Researcher: The target is UPF0235 protein H0T92_17755 from Pyrinomonadaceae: MIACEERDGAIYFAVRVVPRAAQSVVIGEHDSVLRVKLAAPPVEGAANKELIRLLADVFGVPSRAVEITGGHTSKLKRVRVRGASRAALQNLAAVG

The starting design is an 87-residue minibinder: SKRERNEMARLTTIARGVLAQYDTLSEKKIREYERYVERVLREGSKKNRKFGRELKEFIKEVKLYREGKRGKKDLDRAMKRIKRALQ

Backbone model:
Amino acid sequence: MIACEERDGAIYFAVRVVPRAAQSVVIGEHDSVLRVKLAAPPVEGAANKELIRLLADVFGVPSRAVEITGGHTSKLKRVRVRGASRAALQNLAAVG
Amino acid sequence: SKRERNEMARLTTIARGVLAQYDTLSEKKIREYERYVERVLREGSKKNRKFGRELKEFIKEVKLYREGKRGKKDLDRAMKRIKRALQ
Repeated sequence: MIACEERDGAIYFAVRVVPRAAQSVVIGEHDSVLRVKLAAPPVEGAANKELIRLLADVFGVPSRAVEITGGHTSKLKRVRVRGASRAALQNLAAVG
Repeated sequence: SKRERNEMARLTTIARGVLAQYDTLSEKKIREYERYVERVLREGSKKNRKFGRELKEFIKEVKLYREGKRGKKDLDRAMKRIKRALQ
């Protein structure tokens, strides 16, 4: 299961990103953290923008509902997604 | 091959997105996913076509559930099956 907190209509969780992928994809859960690959160079603006796009896509929320709340320059990022539930996150992360 | 791995990665990300959004997924997004899956069924590798068929059936079951033509038990069975295929 992904370690997360659900409050005020949003979920908060950590994502480990692997940049320079051929495609942006959700890998699944590893050590209670969601893992993703990003089709973006490891430059802060590019990777962060692509992470927001990917998460908005897979949760079915607008991009403005996805915020990186910490780790902007780290491969381990903290995010908040408004309009998504704990159940949606755990279904997204199921077996990889 | 690199193409084969990229196809599988896209298919599995679609599957995970549908699992997360089964009751909220837009009609436009469903059509987009179906078009991609159909392309893989036409042009993809043997391995990817196999997963593509599982994903096609899962999307179909999600659509039937949303249309009121399938119950939650049928949806849960379909979700369990695609989760198994993701292994």

Where do they meet?

Modeller: The site spans the target's strand around Val25 to Ile27, the helix carrying Asp57 and Val58, and the C-terminal stretch from Ala88 onward. The binder lays its first helix across this surface, with support from its second and fourth. All structures and binding effects here are computed estimates, and only experiments could confirm them.

Researcher: What does the mutation A9D do, in the binder's first helix?

Modeller: It is predicted to stabilize the complex greatly, and the variant becomes the current lead. Asp9 rests against the target's Val25 as alanine does, and the binder's Asn6 gains a backbone hydrogen bond to target Gln23. The carboxylate may suit the nearby target Lys37, though that is an inference at this step.

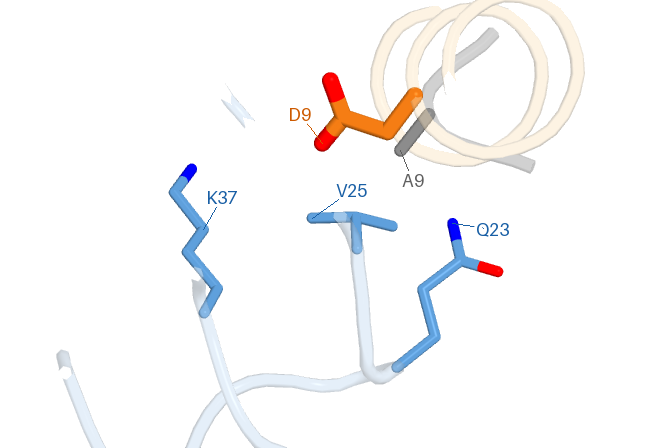
A9D beside Gln23, Val25 and Lys37, with the old side chain gray, the new one orange and target residues blue. Here and below, any dashes link polar atoms that lie close in one sampled model; the description keeps to bonds found in a majority of the models.

Researcher: And K29Y, in the second helix?

Modeller: It underperforms badly in silico. Binder Lys29 forms a salt bridge with target Asp57, which neutral tyrosine cannot reproduce, and the variant has no reliable docked arrangement.

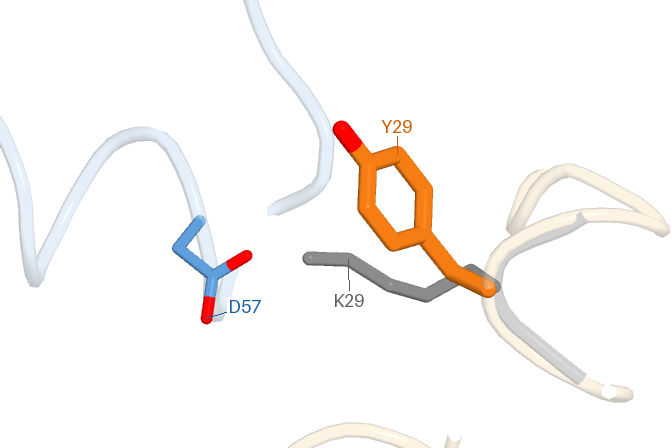
K29Y near target Asp57, overlaid on the earlier design's pose.

Researcher: How about K29H?

Modeller: That is a far poorer predicted binder, with its placement uncertain. Histidine is shorter than lysine and mostly uncharged at neutral pH, so it is probably a weak partner for target Asp57.

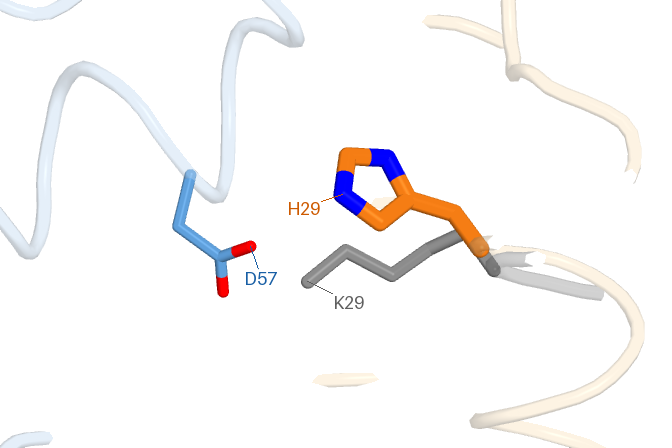
K29H with target Asp57.

Researcher: What happens with T12K, T13Q and L86M together?

Modeller: They are predicted to destabilize the complex severely. In the current lead, Thr13 sits against target Val25 and hydrogen-bonds to the Val26 backbone, Thr12 has no lasting contact, and Leu86 only grazes target Ala94 and Gly96. The variant cannot be placed with confidence, and no single mutation can be blamed.

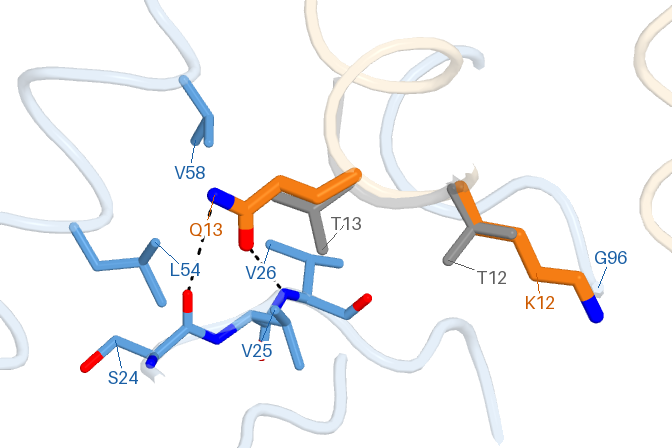
T13Q and T12K, with target residues including Val25 and Val26.

Researcher: The next step is A20N, late in the first helix.

Modeller: In silico, it underperforms by a wide margin. Ala20 nestles against target Ala88 and Leu92. Asparagine keeps the Ala88 contact and hydrogen-bonds to target Asn91 and the backbones of Val58 and Ala88, while binder Arg10 picks up target Gln23. But the packing on Leu92 goes, as do the bonds from binder Arg16 to target Ala93 and binder Lys83 to Asn91, and binder Gln21's packing on Val58. The new polar bonds apparently fail to pay for disturbing a snug nonpolar spot.

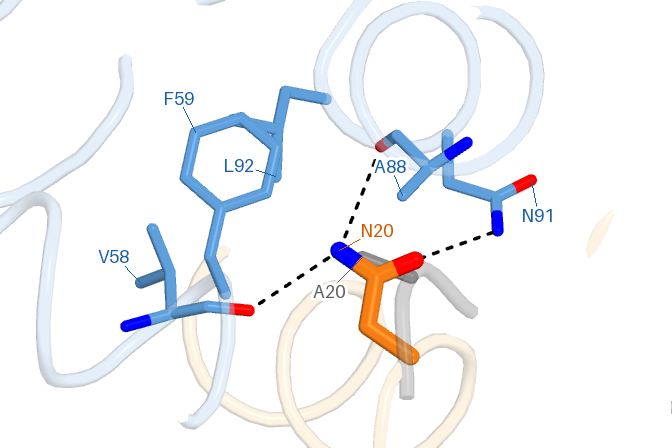
A20N among target Val58, Ala88, Asn91 and Leu92.

Researcher: What about T12K, K72R and L86M?

Modeller: This is a poorer predicted binder than the current lead. Positions 12 and 72 make no persistent target contact before or after, and Met86 merely brushes the target's tail, now including Val95. The contacts do not explain the decline.

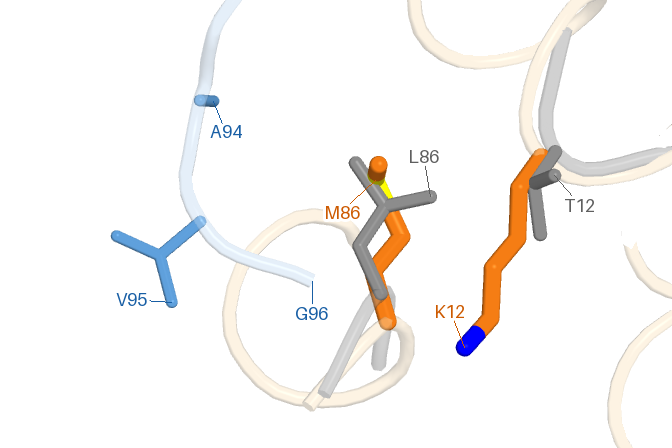
L86M and T12K, with target Ala94, Val95 and Gly96.

Researcher: How does A20K fare?

Modeller: It is predicted to destabilize the complex sharply, and no dependable pose emerges. A long, charged lysine probably fits badly where alanine's methyl group meets target Ala88 and Leu92.

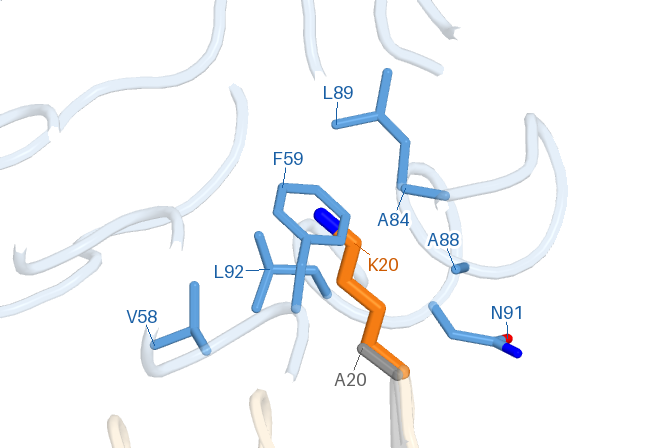
A20K overlaid on the earlier design's pose, near target Ala88 and Leu92.

Researcher: And R16F, in the middle of the first helix?

Modeller: The variant is a much poorer predicted binder. Arg16 lies against target Val26 and Leu92 and hydrogen-bonds to the backbone at Ile27, Leu92, Ala93 and Ala94, tying the strand to the C-terminal stretch. Phenylalanine offers a nonpolar surface but no side-chain donors, which may be why the docking becomes uncertain.

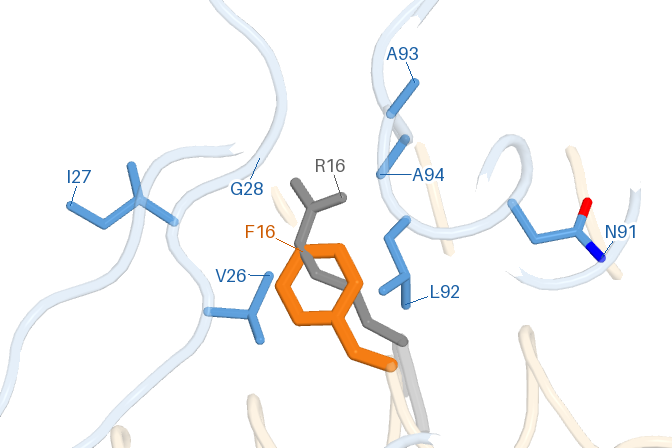
R16F with target Val26, Ile27, Leu92, Ala93 and Ala94.

Researcher: What does R16M give?

Modeller: It underperforms heavily in silico, again without a trustworthy pose. Methionine resembles arginine's flexible stalk but lacks its guanidinium tip. Together with phenylalanine, it suggests that packing alone cannot replace the bonds to the target backbone.

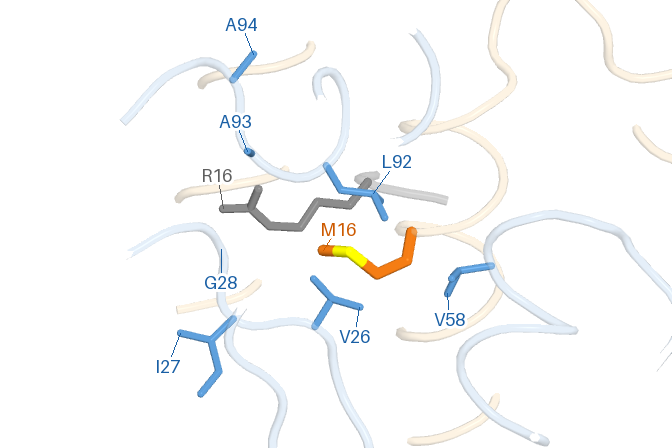
R16M with target Val26, Ile27, Leu92 and Ala93.

Researcher: The next step combines N6Q, R10P and K29L.

Modeller: The trio is predicted to destabilize the complex greatly, leaving its geometry unresolved. Asn6 has a backbone bond to target Gln23, and Arg10 lightly touches Gln23 and Val25. Proline could disrupt the first helix, and leucine cannot form a salt bridge with target Asp57, but their effects cannot be separated.

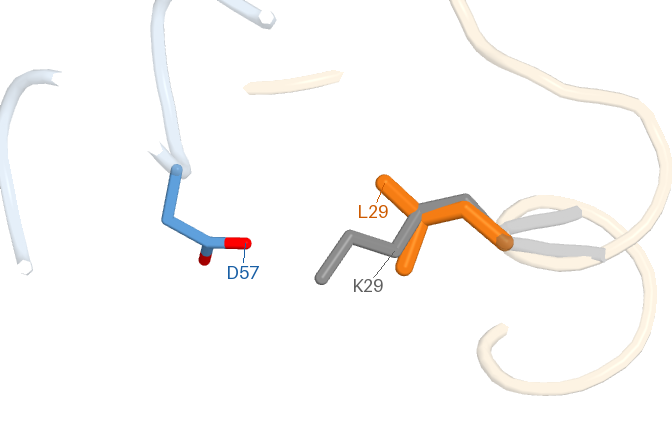
K29L near target Asp57, overlaid on the earlier design's pose.

Researcher: What about G17I, R77K and K80E?

Modeller: They make a far poorer predicted binder, with no convincing pose. Gly17 only skims target Val58 and Leu92, while Arg77 and Lys80, in the fourth helix, have no regular target contact. Added bulk at 17 and charge reversal at 80 arrive together, so the cause stays open.

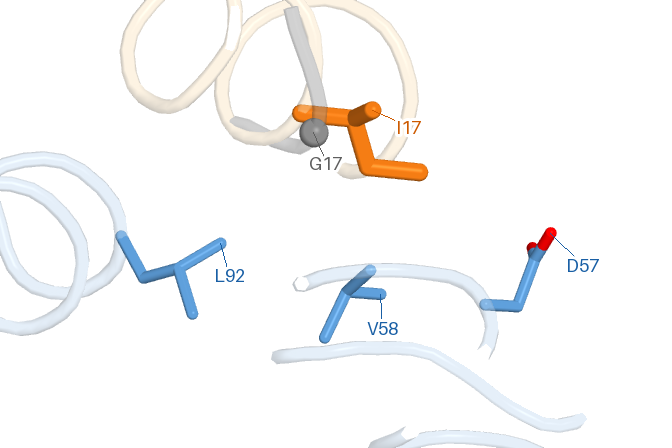
G17I with target Asp57, Val58 and Leu92.

Researcher: And G17W by itself?

Modeller: It underperforms severely in silico and cannot be docked reliably. Tryptophan's broad, rigid rings are probably more than the space between the binder's helix and target Val58 and Leu92 can hold.

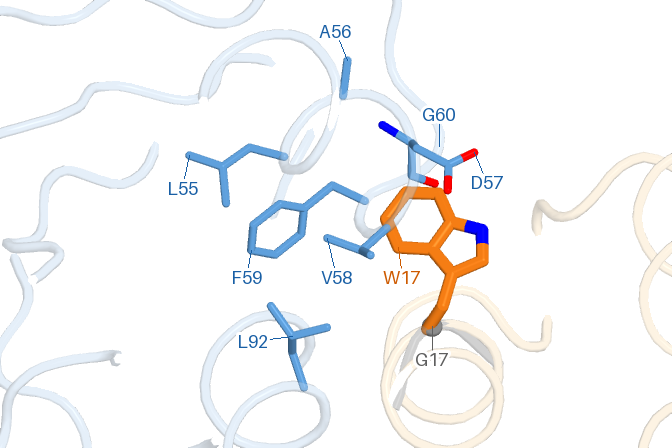
G17W overlaid on the earlier design's pose, near target Val58 and Leu92.

Researcher: What does N6E do, near the binder's N-terminus?

Modeller: Predicted binding is essentially unchanged, so the current lead stays. Glu6 keeps the backbone hydrogen bond to target Gln23 and adds packing against Ala22. A bond made through the backbone plausibly tolerates a different side chain.

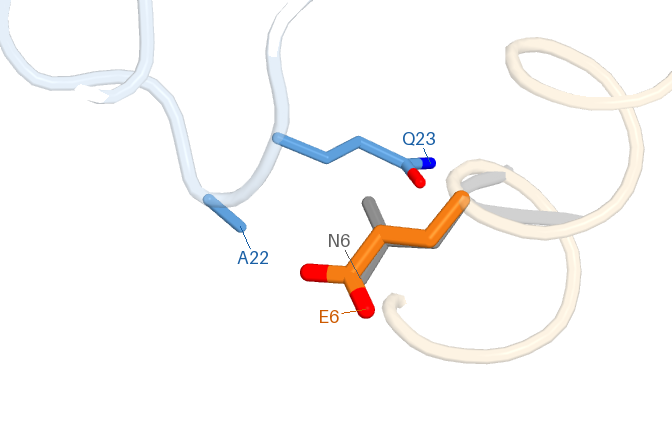
N6E with target Ala22 and Gln23.

Researcher: How about A20W?

Modeller: A large destabilization of the complex is predicted, and the pose is uncertain. With asparagine, lysine and tryptophan all falling well behind alanine, the spot beside target Leu92 seems to have little spare room.

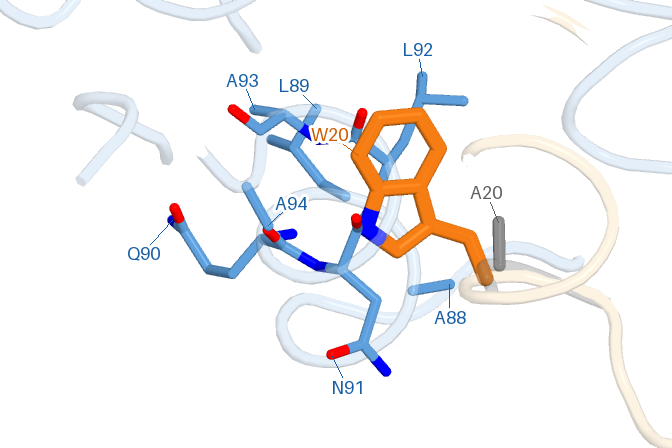
A20W overlaid on the earlier design's pose, near target Ala88, Asn91 and Leu92.

Researcher: Next come E7G, G17D and K83Y.

Modeller: That combination is a much poorer predicted binder and finds no secure placement. Glu7 hardly touches target Gln23, but glycine may loosen the helix. Asp17 would bring a charge beside nonpolar target Val58 and Leu92. Tyr83 replaces a lysine that hydrogen-bonds to target Asn91 and rests on Ala94. Any of these could contribute.

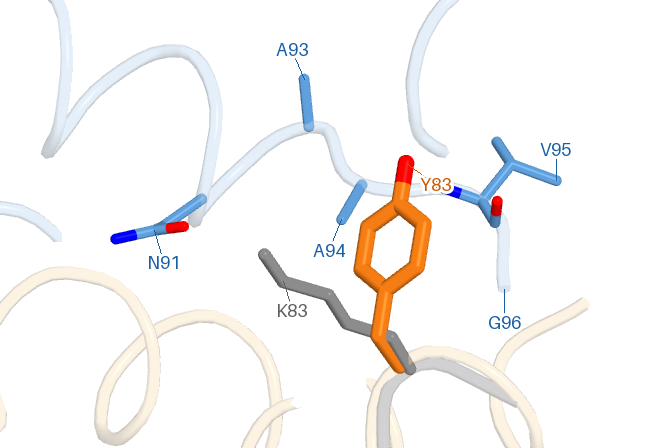
K83Y overlaid on the earlier design's pose, near target Asn91 and Ala94.

Researcher: What happens with K29E?

Modeller: It is predicted to destabilize the complex strongly, with no reliable pose. Glutamate puts a negative charge where lysine pairs with target Asp57, probably turning attraction into repulsion.

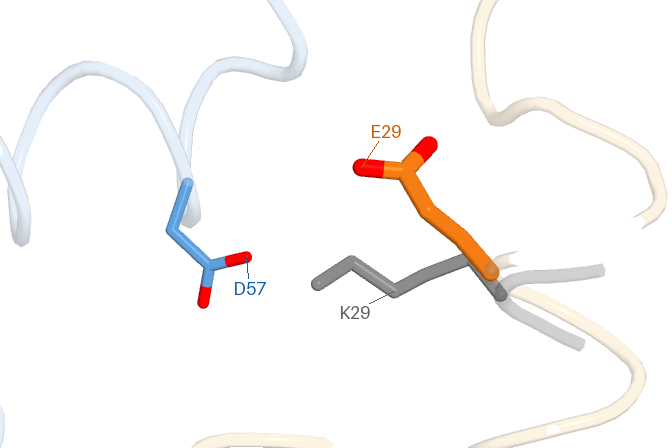
K29E with target Asp57.

Researcher: And K29F with K83R and Q87K?

Modeller: The set underperforms greatly in silico, and its docking is unresolved. Phenylalanine cannot pair with the charge of target Asp57, consistent with the other losses at position 29. Still, Arg83 reshapes a side chain that bonds to target Asn91, and Lys87 adds charge where glutamine grazes target Gly96, so the blame may be shared.

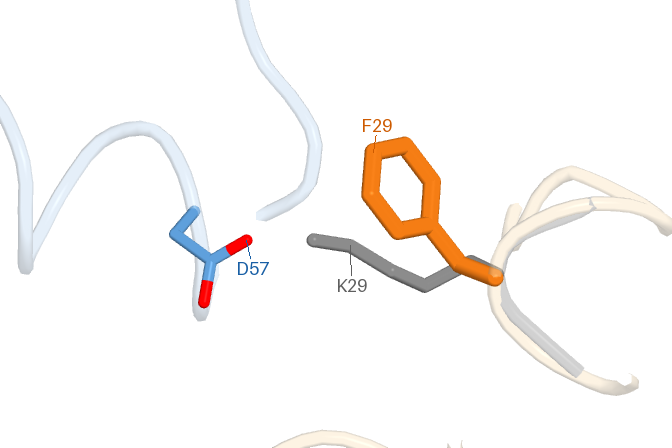
K29F near target Asp57, overlaid on the earlier design's pose.

Researcher: What about R10K, T13Q and G17I?

Modeller: Together they give a far better predicted binder, which becomes the current lead. Ile17 packs against target Val58, which glycine only skims. Gln13 keeps threonine's contact with target Val25 and its bond to the Val26 backbone, while Lys10 gives up arginine's faint contacts.

Elsewhere, binder Leu19 gains a backbone bond to target Asn91, and binder Lys83 and Leu86 settle against Asn91 and Ala94 respectively. Binder Ala20 loses its packing on target Ala88, and Gln21 its packing on Val58 and Gly60. Filling the space beside Val58 is a plausible benefit, but no mutation is isolated. T13Q and G17I each also appear in a much poorer predicted binder, so their partners evidently matter.

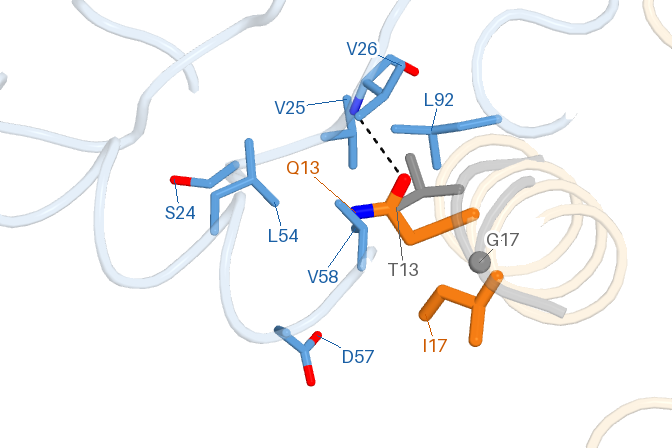
T13Q and G17I with target Val25, Val26, Val58 and Leu92.

Researcher: Which design comes out best overall?

Modeller: This one, carrying A9D, R10K, T13Q and G17I. It far outperforms the start in silico, and its interface is modelled with confidence: SKRERNEMDKLTQIARIVLAQYDTLSEKKIREYERYVERVLREGSKKNRKFGRELKEFIKEVKLYREGKRGKKDLDRAMKRIKRALQ

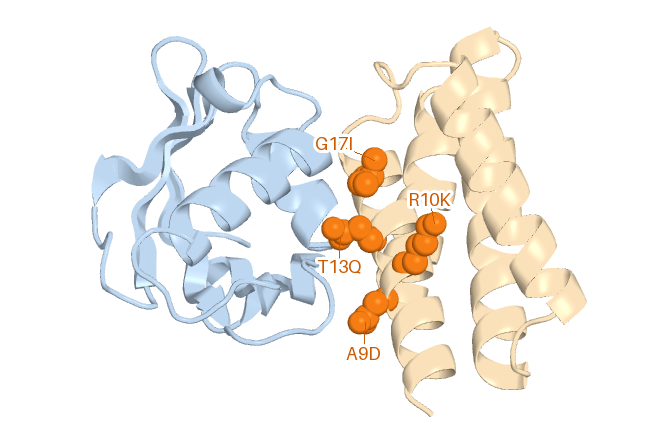
The final complex, with the target pale blue, the binder pale orange and side chains that differ from the start as orange spheres.

Researcher: So what does this target want from a binder?

Modeller: The predictions favor a helix with arginine at 16, bonding to the target backbone at Ile27, Leu92 and Ala93, and small alanine at 20 against target Leu92. They favor aspartate at 9, which in the final model forms a salt bridge with target Lys37. In the combination that does best, glutamine at 13 bonds to the target strand and isoleucine at 17 covers target Val58. Binder Gln21 bonds to the backbone of target Asp57 and Val58, while binder Leu19, Met79, Lys83, Leu86 and Gln87 hold the region from target Asn91 to Val95.

Lysine is also favored at 29, although its salt bridge with target Asp57 is not among the final model's contacts, so that explanation remains tentative. Position 6 accepts asparagine or glutamate. The predictions argue against nonpolar replacements at 16, larger side chains at 20, tryptophan at 17, and giving up the positive charge at 29.